Engineer: How does a small protein hold a surface that mixes greasy side chains, exposed backbone and positively charged patches? That is the problem posed by this site on SixA, a phosphohistidine phosphatase from Pseudomonadota.

The target sequence is: MELILWRHAEAEDGVPDASRRLTEKGMKQAQSMAQWLKPRLPKHTRIIVSPAKRTQQTVAALCDTYETLEEVGTSTTADKVLATVNWPYEEGAVIVVGHQPTLGQIAAAILGNPYASFSVKKGSIWWLSSKAKDLSSNGSLRLVMVPDMI

The starting minibinder, 93 residues long, is: QDAFSDKIIEVAVELAKDLLANFLEQNPGIKSAIYTHTLDDLITGELPLKFNLKGKFEGDKVKMELTLTDEKGNEKKVEETLDKSELKFDNSS

Here is the predicted structure of the unmutated complex.
Amino acid sequence: MELILWRHAEAEDGVPDASRRLTEKGMKQAQSMAQWLKPRLPKHTRIIVSPAKRTQQTVAALCDTYETLEEVGTSTTADKVLATVNWPYEEGAVIVVGHQPTLGQIAAAILGNPYASFSVKKGSIWWLSSKAKDLSSNGSLRLVMVPDMI
Amino acid sequence: QDAFSDKIIEVAVELAKDLLANFLEQNPGIKSAIYTHTLDDLITGELPLKFNLKGKFEGDKVKMELTLTDEKGNEKKVEETLDKSELKFDNSS
């Protein structure tokens, strides 16, 4: 199973939080990351996105067709996201477009540290992989890409 | 040595600091330890890298030794001494 964690790009400050939009820089970050990601995606990639405006704008650079789920929103947990995507039991790839600290906590849990985190940068992608369809072994960190590399 | 751009090194160093922070969080009150972590085929940038981390914890300090190795066997070493208080995550939502 492949799990692609994508943090929303740079967003403006403001209220309400759910309505915060990408900055001009954030729009460019999302576009660059989407152009890099698109040729590297498996053919049958499921895309799950937080309801927040900034995550919706980020994924719009990649695809017009995706699922919006509260289970990957700003109030979720790493365990809830892992259950929602059914890690590591599915075939193929799932993209989760979401938020810190939850994305860093998902990465840490997959790597064997369920009470830890990682610094997932704005607009960046963390790509986790599992060859086994069981919980007896950890997943692996295949790739980290940040907008500034592109 | 152009195989290791400044941005690739920056991402690898931040990953290393997160690994050290995670170890410290799992071992509260530790005063002396050696931590090691290896990632064999980490892709950051265009090419896979071998990532070798060593952290020597002494009191409130950690000596970080990071070695990155490309597919050709070229190495980049980064060494840094940190306060434990400098080890934190990006948790802004």

Analyst: The binder meets that surface with its first helix, its second strand and its C-terminal tail. Every structure and outcome here comes from computer prediction, with no laboratory measurement behind it. Each design is made from the running best, initially the starting sequence, and compared with it.

Engineer: Would S92W make the binder better?

Analyst: Probably not; it looks far worse. In the binder's tail, S92 hydrogen-bonds to target R7 through both backbone and side chain. Tryptophan removes the hydroxyl and adds a bulky ring that may not fit, but the complex is too uncertain to show new contacts.

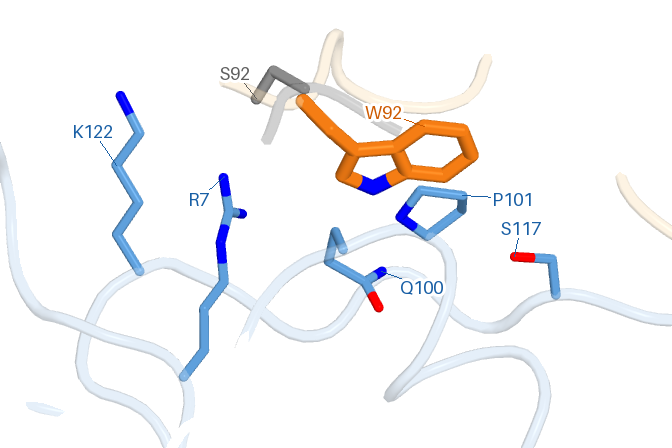
S92W near target R7, Q100 and P101, with the old side chain gray, the new one orange and target residues blue. These views use one predicted model apiece and draw its polar contacts as dashes; the text goes by what most predictions agree on, which may be fewer bonds.

Engineer: Does G45M/N91A reduce the binder's affinity for the target?

Analyst: Yes, predicted affinity falls sharply. Binder G45, just past the strand, grazes target V144, M145 and M149, while N91 in the tail rests on target P101. No reliable arrangement emerges for this design, and either substitution could be responsible.

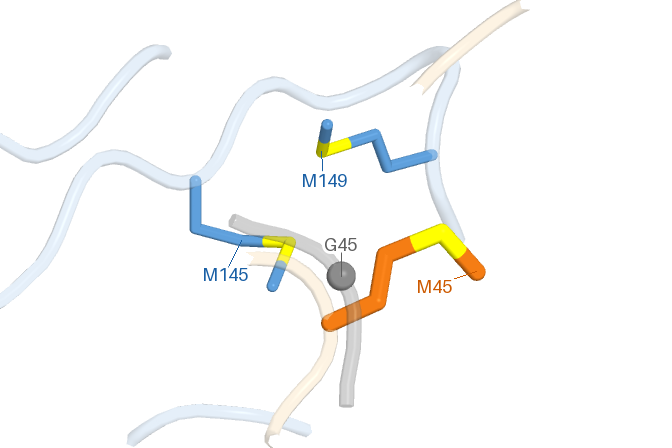
G45M with target M145 and M149.

Engineer: Is binding impaired by F89R?

Analyst: Yes, it is predicted to be impaired. The tail's F89 lies against target S117 and F118. A flexible, charged arginine is probably a poor replacement for a ring on that patch, though where it would settle is unclear.

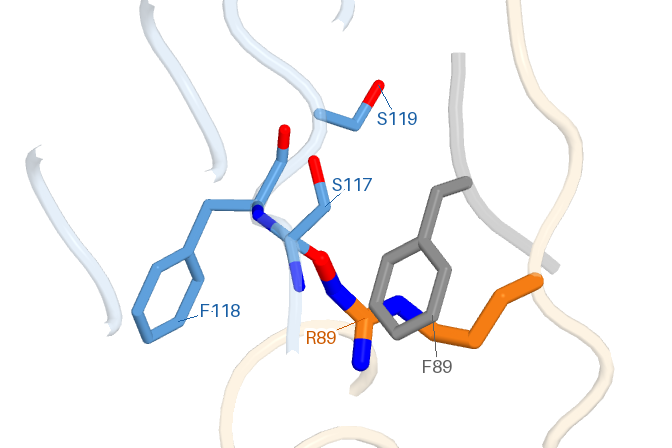
F89R with target S117, F118 and S119.

Engineer: Would E25V/E46D make the binder better?

Analyst: Probably, yes, and by a wide margin. Neither glutamate has a lasting contact with the target. Now V25 on the helix meets target Y115 and A116, while D46 in the loop touches and hydrogen-bonds to target W36 and forms a salt bridge with R40. Binder N22 also gains a backbone hydrogen bond to target N113. Valine plausibly suits the nonpolar patch, and the shorter acid may place its charge better, but their contributions cannot be separated. Both are carried forward in the running best.

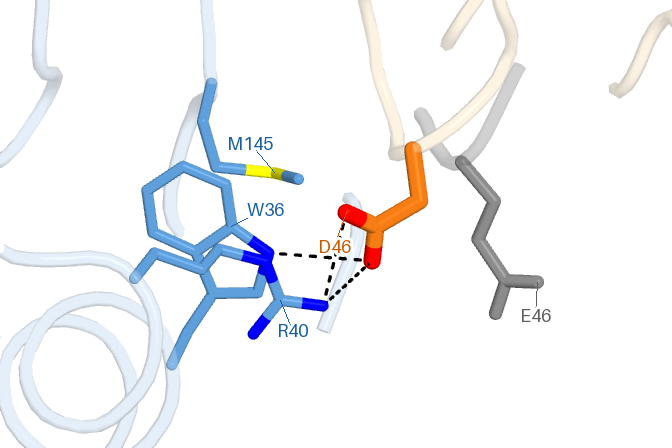
E46D with target W36, R40 and M145.

Engineer: Does I43F reduce affinity?

Analyst: Yes, the computed drop is large. Binder I43 pairs backbone to backbone with target R142 and V144, as in a beta sheet, and leans on L143. Phenylalanine contacts target V144 and M149 instead, and the pairing disappears. Binder V11 and L42 also lose target V144 and L141, respectively, suggesting that the ring pushes the strand out of place.

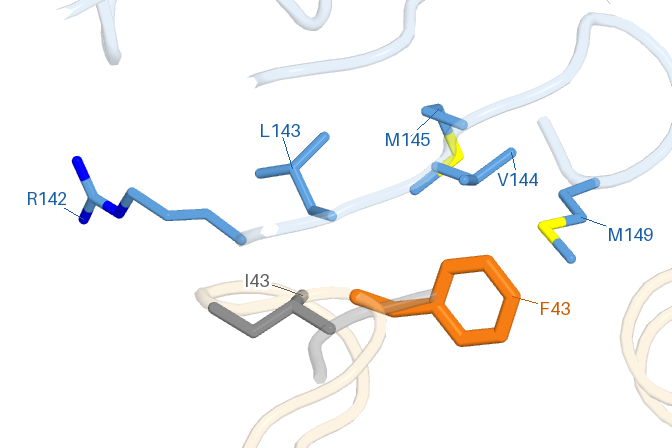
I43F with target R142, L143, V144 and M149.

Engineer: Is binding impaired by I43A?

Analyst: Yes, severely, in the prediction. Yet alanine keeps the backbone pairing and the contact with target L143, and binder G45 even gains a backbone hydrogen bond to target V144. The contacts do not explain the loss. Isoleucine's larger nonpolar surface and its preference for strands may both matter.

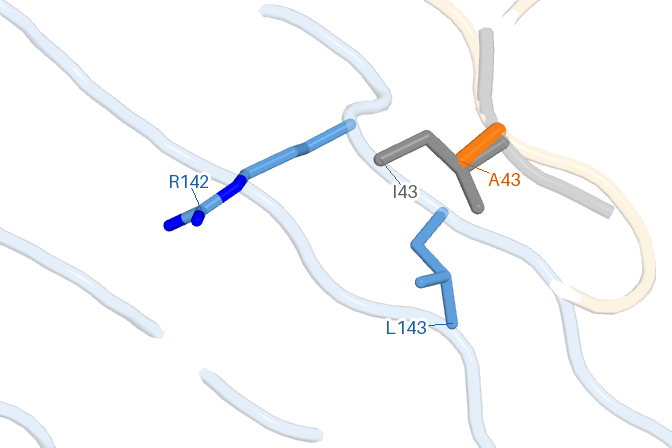
I43A with target R142 and L143.

Engineer: Would N22T improve the binder?

Analyst: Probably not; it looks much worse. From the helix, N22 hydrogen-bonds to target N113 and the backbone of S117, and sits against A116 and F118. Threonine touches target N113 and A116 without those bonds, and binder V25 and Q26 lose their packing too. The amide's reach seems to help seat this end of the helix.

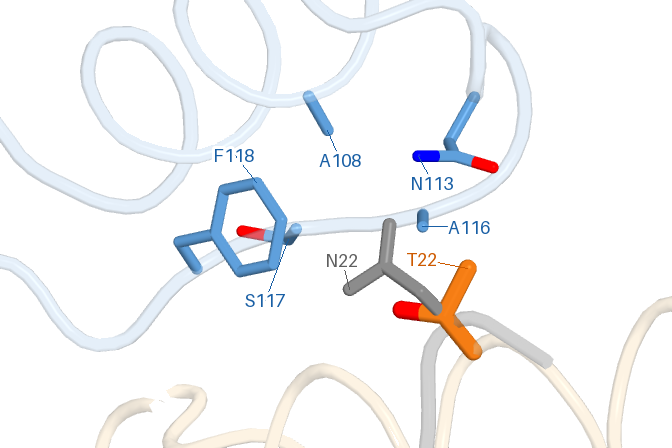
N22T with target N113, A116, S117 and F118.

Engineer: Does S93M lower affinity for the target?

Analyst: Yes, modelled affinity decreases. The binder's terminal serine only skims a polar pocket that includes target R7, H8 and R20. Methionine adds a backbone hydrogen bond to target H8 and contact with T74, while binder N22 loses its bond to target N113. The cause is unclear, but new local contacts evidently need not improve the whole interface.

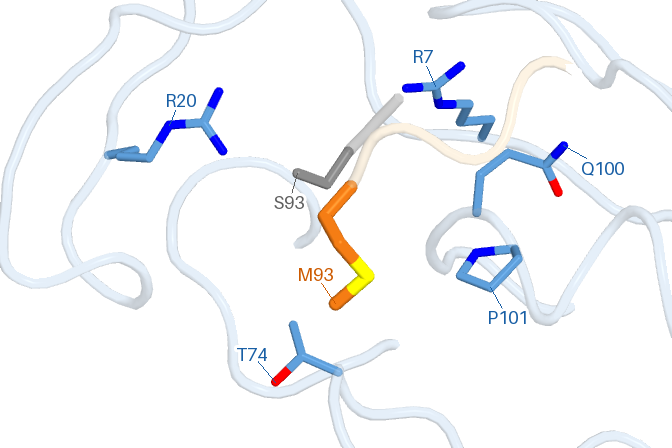
S93M with target R7, R20 and T74.

Engineer: Is binding impaired by L19F?

Analyst: Not at all; it is predicted to be enhanced. Both side chains reach from the helix to target F118, and a ring may cover that aromatic neighbour more fully. That is an inference, since no new partner appears, and binder V11 and D46 stop packing against target V144 and W36, respectively. L19F joins the running best.

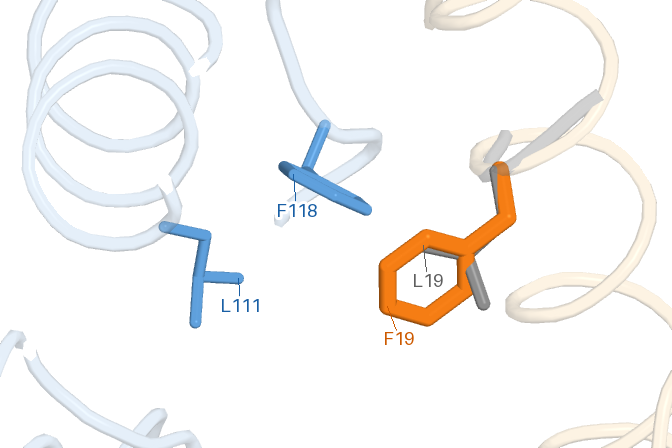
L19F with target L111 and F118.

Engineer: Would G45S/N91S make a better binder?

Analyst: Probably not; it looks far worse. S45 merely brushes target M145, S91 has less contact with target P101 than the asparagine does, and binder D46 loses its hydrogen bond to target W36. The loop may need glycine's flexibility, the tail may need asparagine's reach, or both.

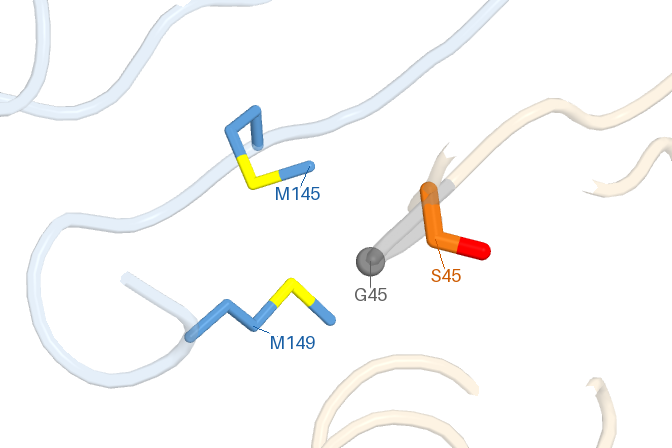
G45S with target M145 and M149.

Engineer: Does I8L/Q26M reduce affinity?

Analyst: No, predicted affinity seems steady. On the helix, L8 settles against target M149, which isoleucine only grazes. M26 keeps glutamine's contact with target N113 and extends to P114 and Y115, and binder F19 reaches target L111. The extra packing brings no clear benefit, so neither substitution is kept.

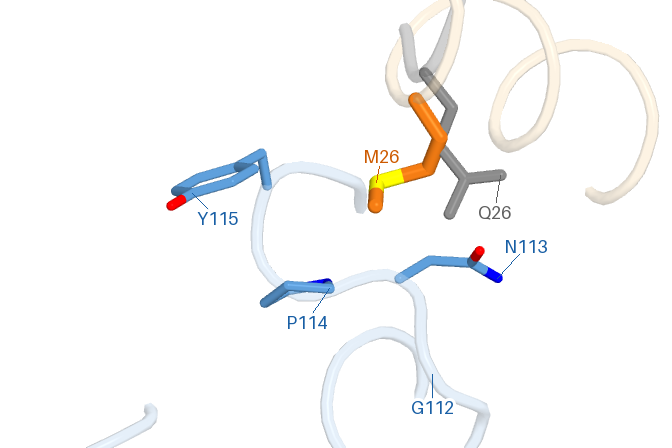
Q26M with target N113, P114 and Y115.

Engineer: Is binding impaired by E14L?

Analyst: No, it is expected to be preserved. In the running best, E14 on the helix has only glancing contact with target K121. Leucine lies against target S119 and K121, while binder E10 forms a salt bridge to that lysine, perhaps compensating for the removed charge. Binder D46 also regains packing with target W36. The running best keeps E14.

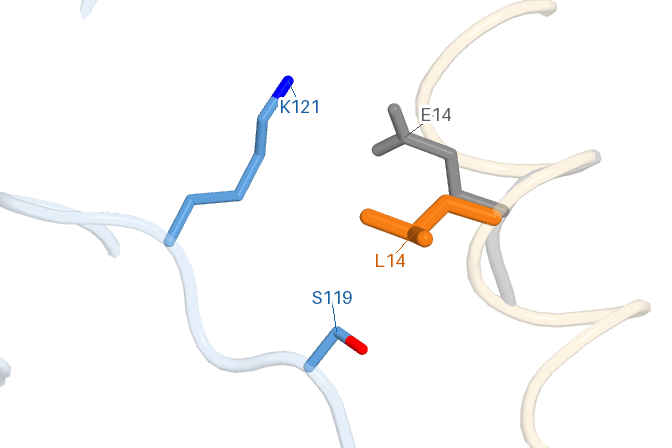
E14L with target S119 and K121.

Engineer: Would G45W make the binder better?

Analyst: Probably not; it looks much worse. Tryptophan spreads over target M145, M149 and I150, where glycine makes little contact, so lost packing is not the explanation. Every replacement of binder G45 accompanies a large decline, and this one stands alone. The loop may depend on a backbone shape or close approach that glycine allows.

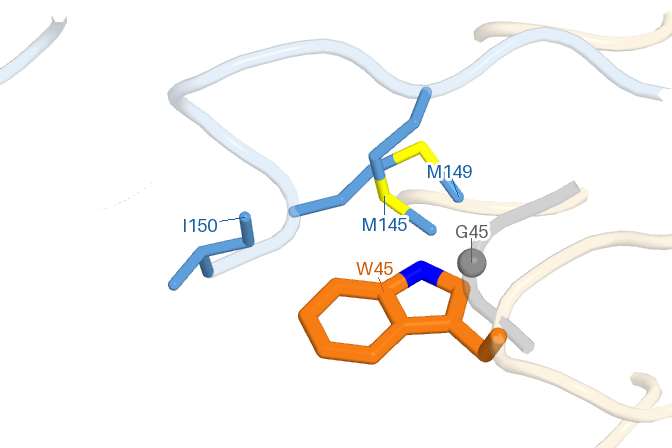
G45W with target M145, M149 and I150.

Engineer: Does K88L/S92T reduce the binder's affinity?

Analyst: Yes, computed affinity decreases. K88 hardly reaches target S119, and leucine finds no consistent partner. T92 keeps the backbone hydrogen bond to target R7 but loses the side-chain one, perhaps because its methyl group reorients the hydroxyl. Binder N22 also loses contact with target N113 and F118. Neither substitution can be blamed alone.

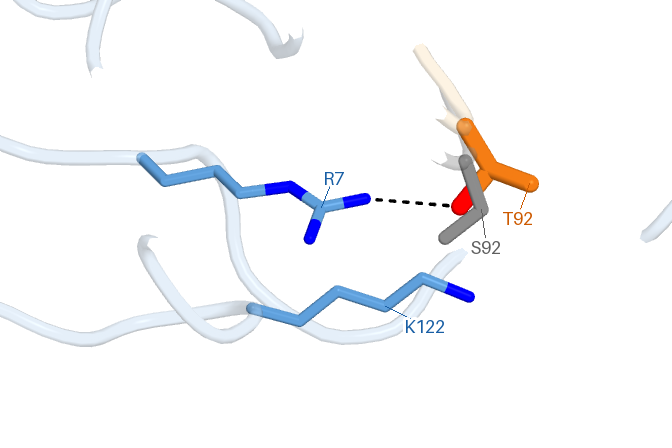
S92T with target R7 and K122.

Engineer: Is binding impaired by L15A/D90F?

Analyst: Yes, the predicted damage is large. L15 on the helix fills a nonpolar patch of target F118, W126 and L141. D90 in the tail forms salt bridges with target R7 and K121, and its backbone bonds to Q100 and S119. The design gives up both hydrophobic bulk and a matching charge, either of which could matter, and its placement is too doubtful to interpret.

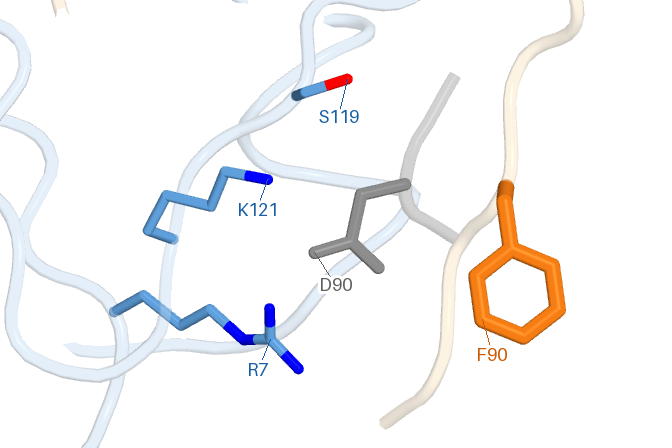
D90F with target R7, S119 and K121.

Engineer: Would S93N improve the binder?

Analyst: Probably not; it looks unchanged. In the current running best, the backbone of S93 hydrogen-bonds to target R20. Asparagine retains that bond and adds another to target D17, which may simply replace a bond to water. The serine stays.

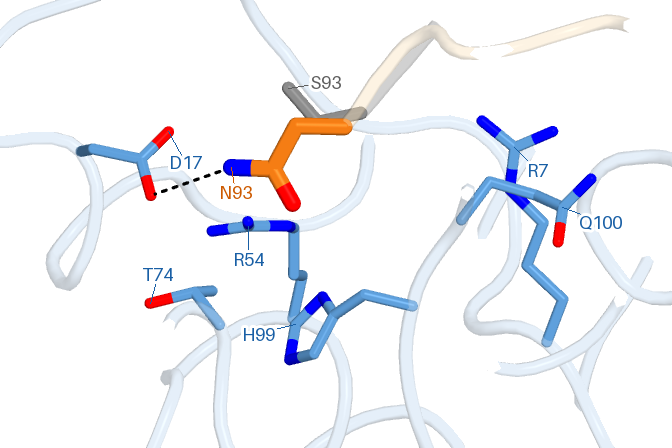
S93N with target R7, D17 and R54.

Engineer: Does T44V reduce affinity for the target?

Analyst: No, predicted affinity increases. T44 on the binder's strand hydrogen-bonds to the backbone of target V144. Valine trades the hydroxyl for a methyl group and rests on target M149, while binder F19 gains contact with target L111. The same branched shape without the polarity seems to suit these greasy surroundings. T44V enters the running best.

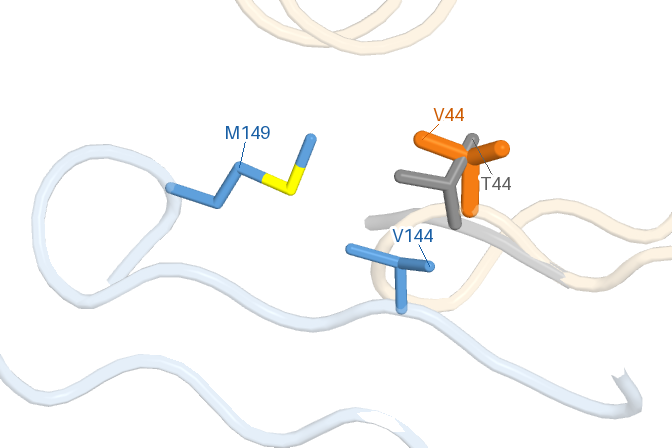
T44V with target V144 and M149.

Engineer: Is binding impaired by L15F?

Analyst: Yes, modelled binding is greatly impaired. Phenylalanine touches the same target residues as leucine: F118, W126 and L141. Farther along the helix, however, F19 loses target L111, and N22 loses its packing against target N113 and F118. The larger side chain may wedge the helix away from the surface.

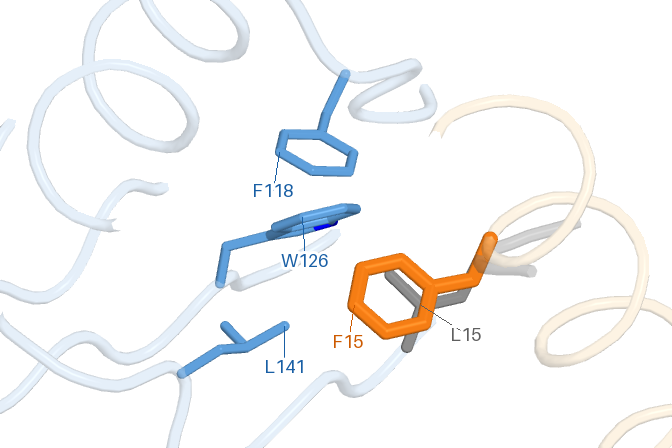
L15F with target F118, W126 and L141.

Engineer: Which design comes out best overall?

Analyst: The one carrying L19F/E25V/T44V/E46D. It ranks far above the start, and its interface is predicted with confidence.

Its sequence is: QDAFSDKIIEVAVELAKDFLANFLVQNPGIKSAIYTHTLDDLIVGDLPLKFNLKGKFEGDKVKMELTLTDEKGNEKKVEETLDKSELKFDNSS

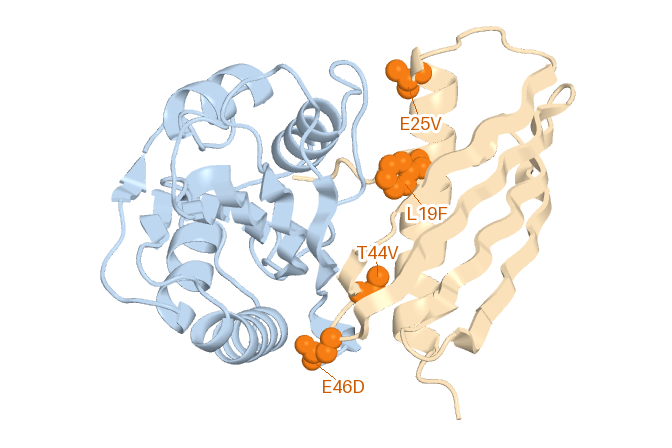
The whole final complex, with the target pale blue, the binder pale orange and side chains that differ from the start as orange spheres.

Engineer: So what does this target want from a binder?

Analyst: Along the binder's helix, the predictions favor nonpolar side chains sized to their positions around target F118: leucine at 15, where phenylalanine does badly, but phenylalanine at 19. They also favor asparagine at 22, whose amide reaches the backbone of target S117.

On the binder's strand, they favor backbone pairing with target R142 and V144, supported by branched hydrophobic residues, isoleucine at 43 and valine at 44, followed by glycine at 45. Valine at 25, against target Y115 and A116, and aspartate at 46, facing target W36 and R40, are favored as a pair.

In the binder's tail, they favor an aromatic ring at 89 and a small serine at 92 beside target R7. Binder D90 and N91 also look worth keeping, though that evidence comes only from combined substitutions.

The predictions argue against bulk at binder positions 45 and 92, a ring or a mere methyl group at 43, threonine at 22, arginine at 89 and methionine at 93. Positions 8, 14 and 26 accept the nonpolar substitutions tried without clear gain. Added contact seems to help only when it leaves the helix seated, the strand paired and the tail's polar bonds in place.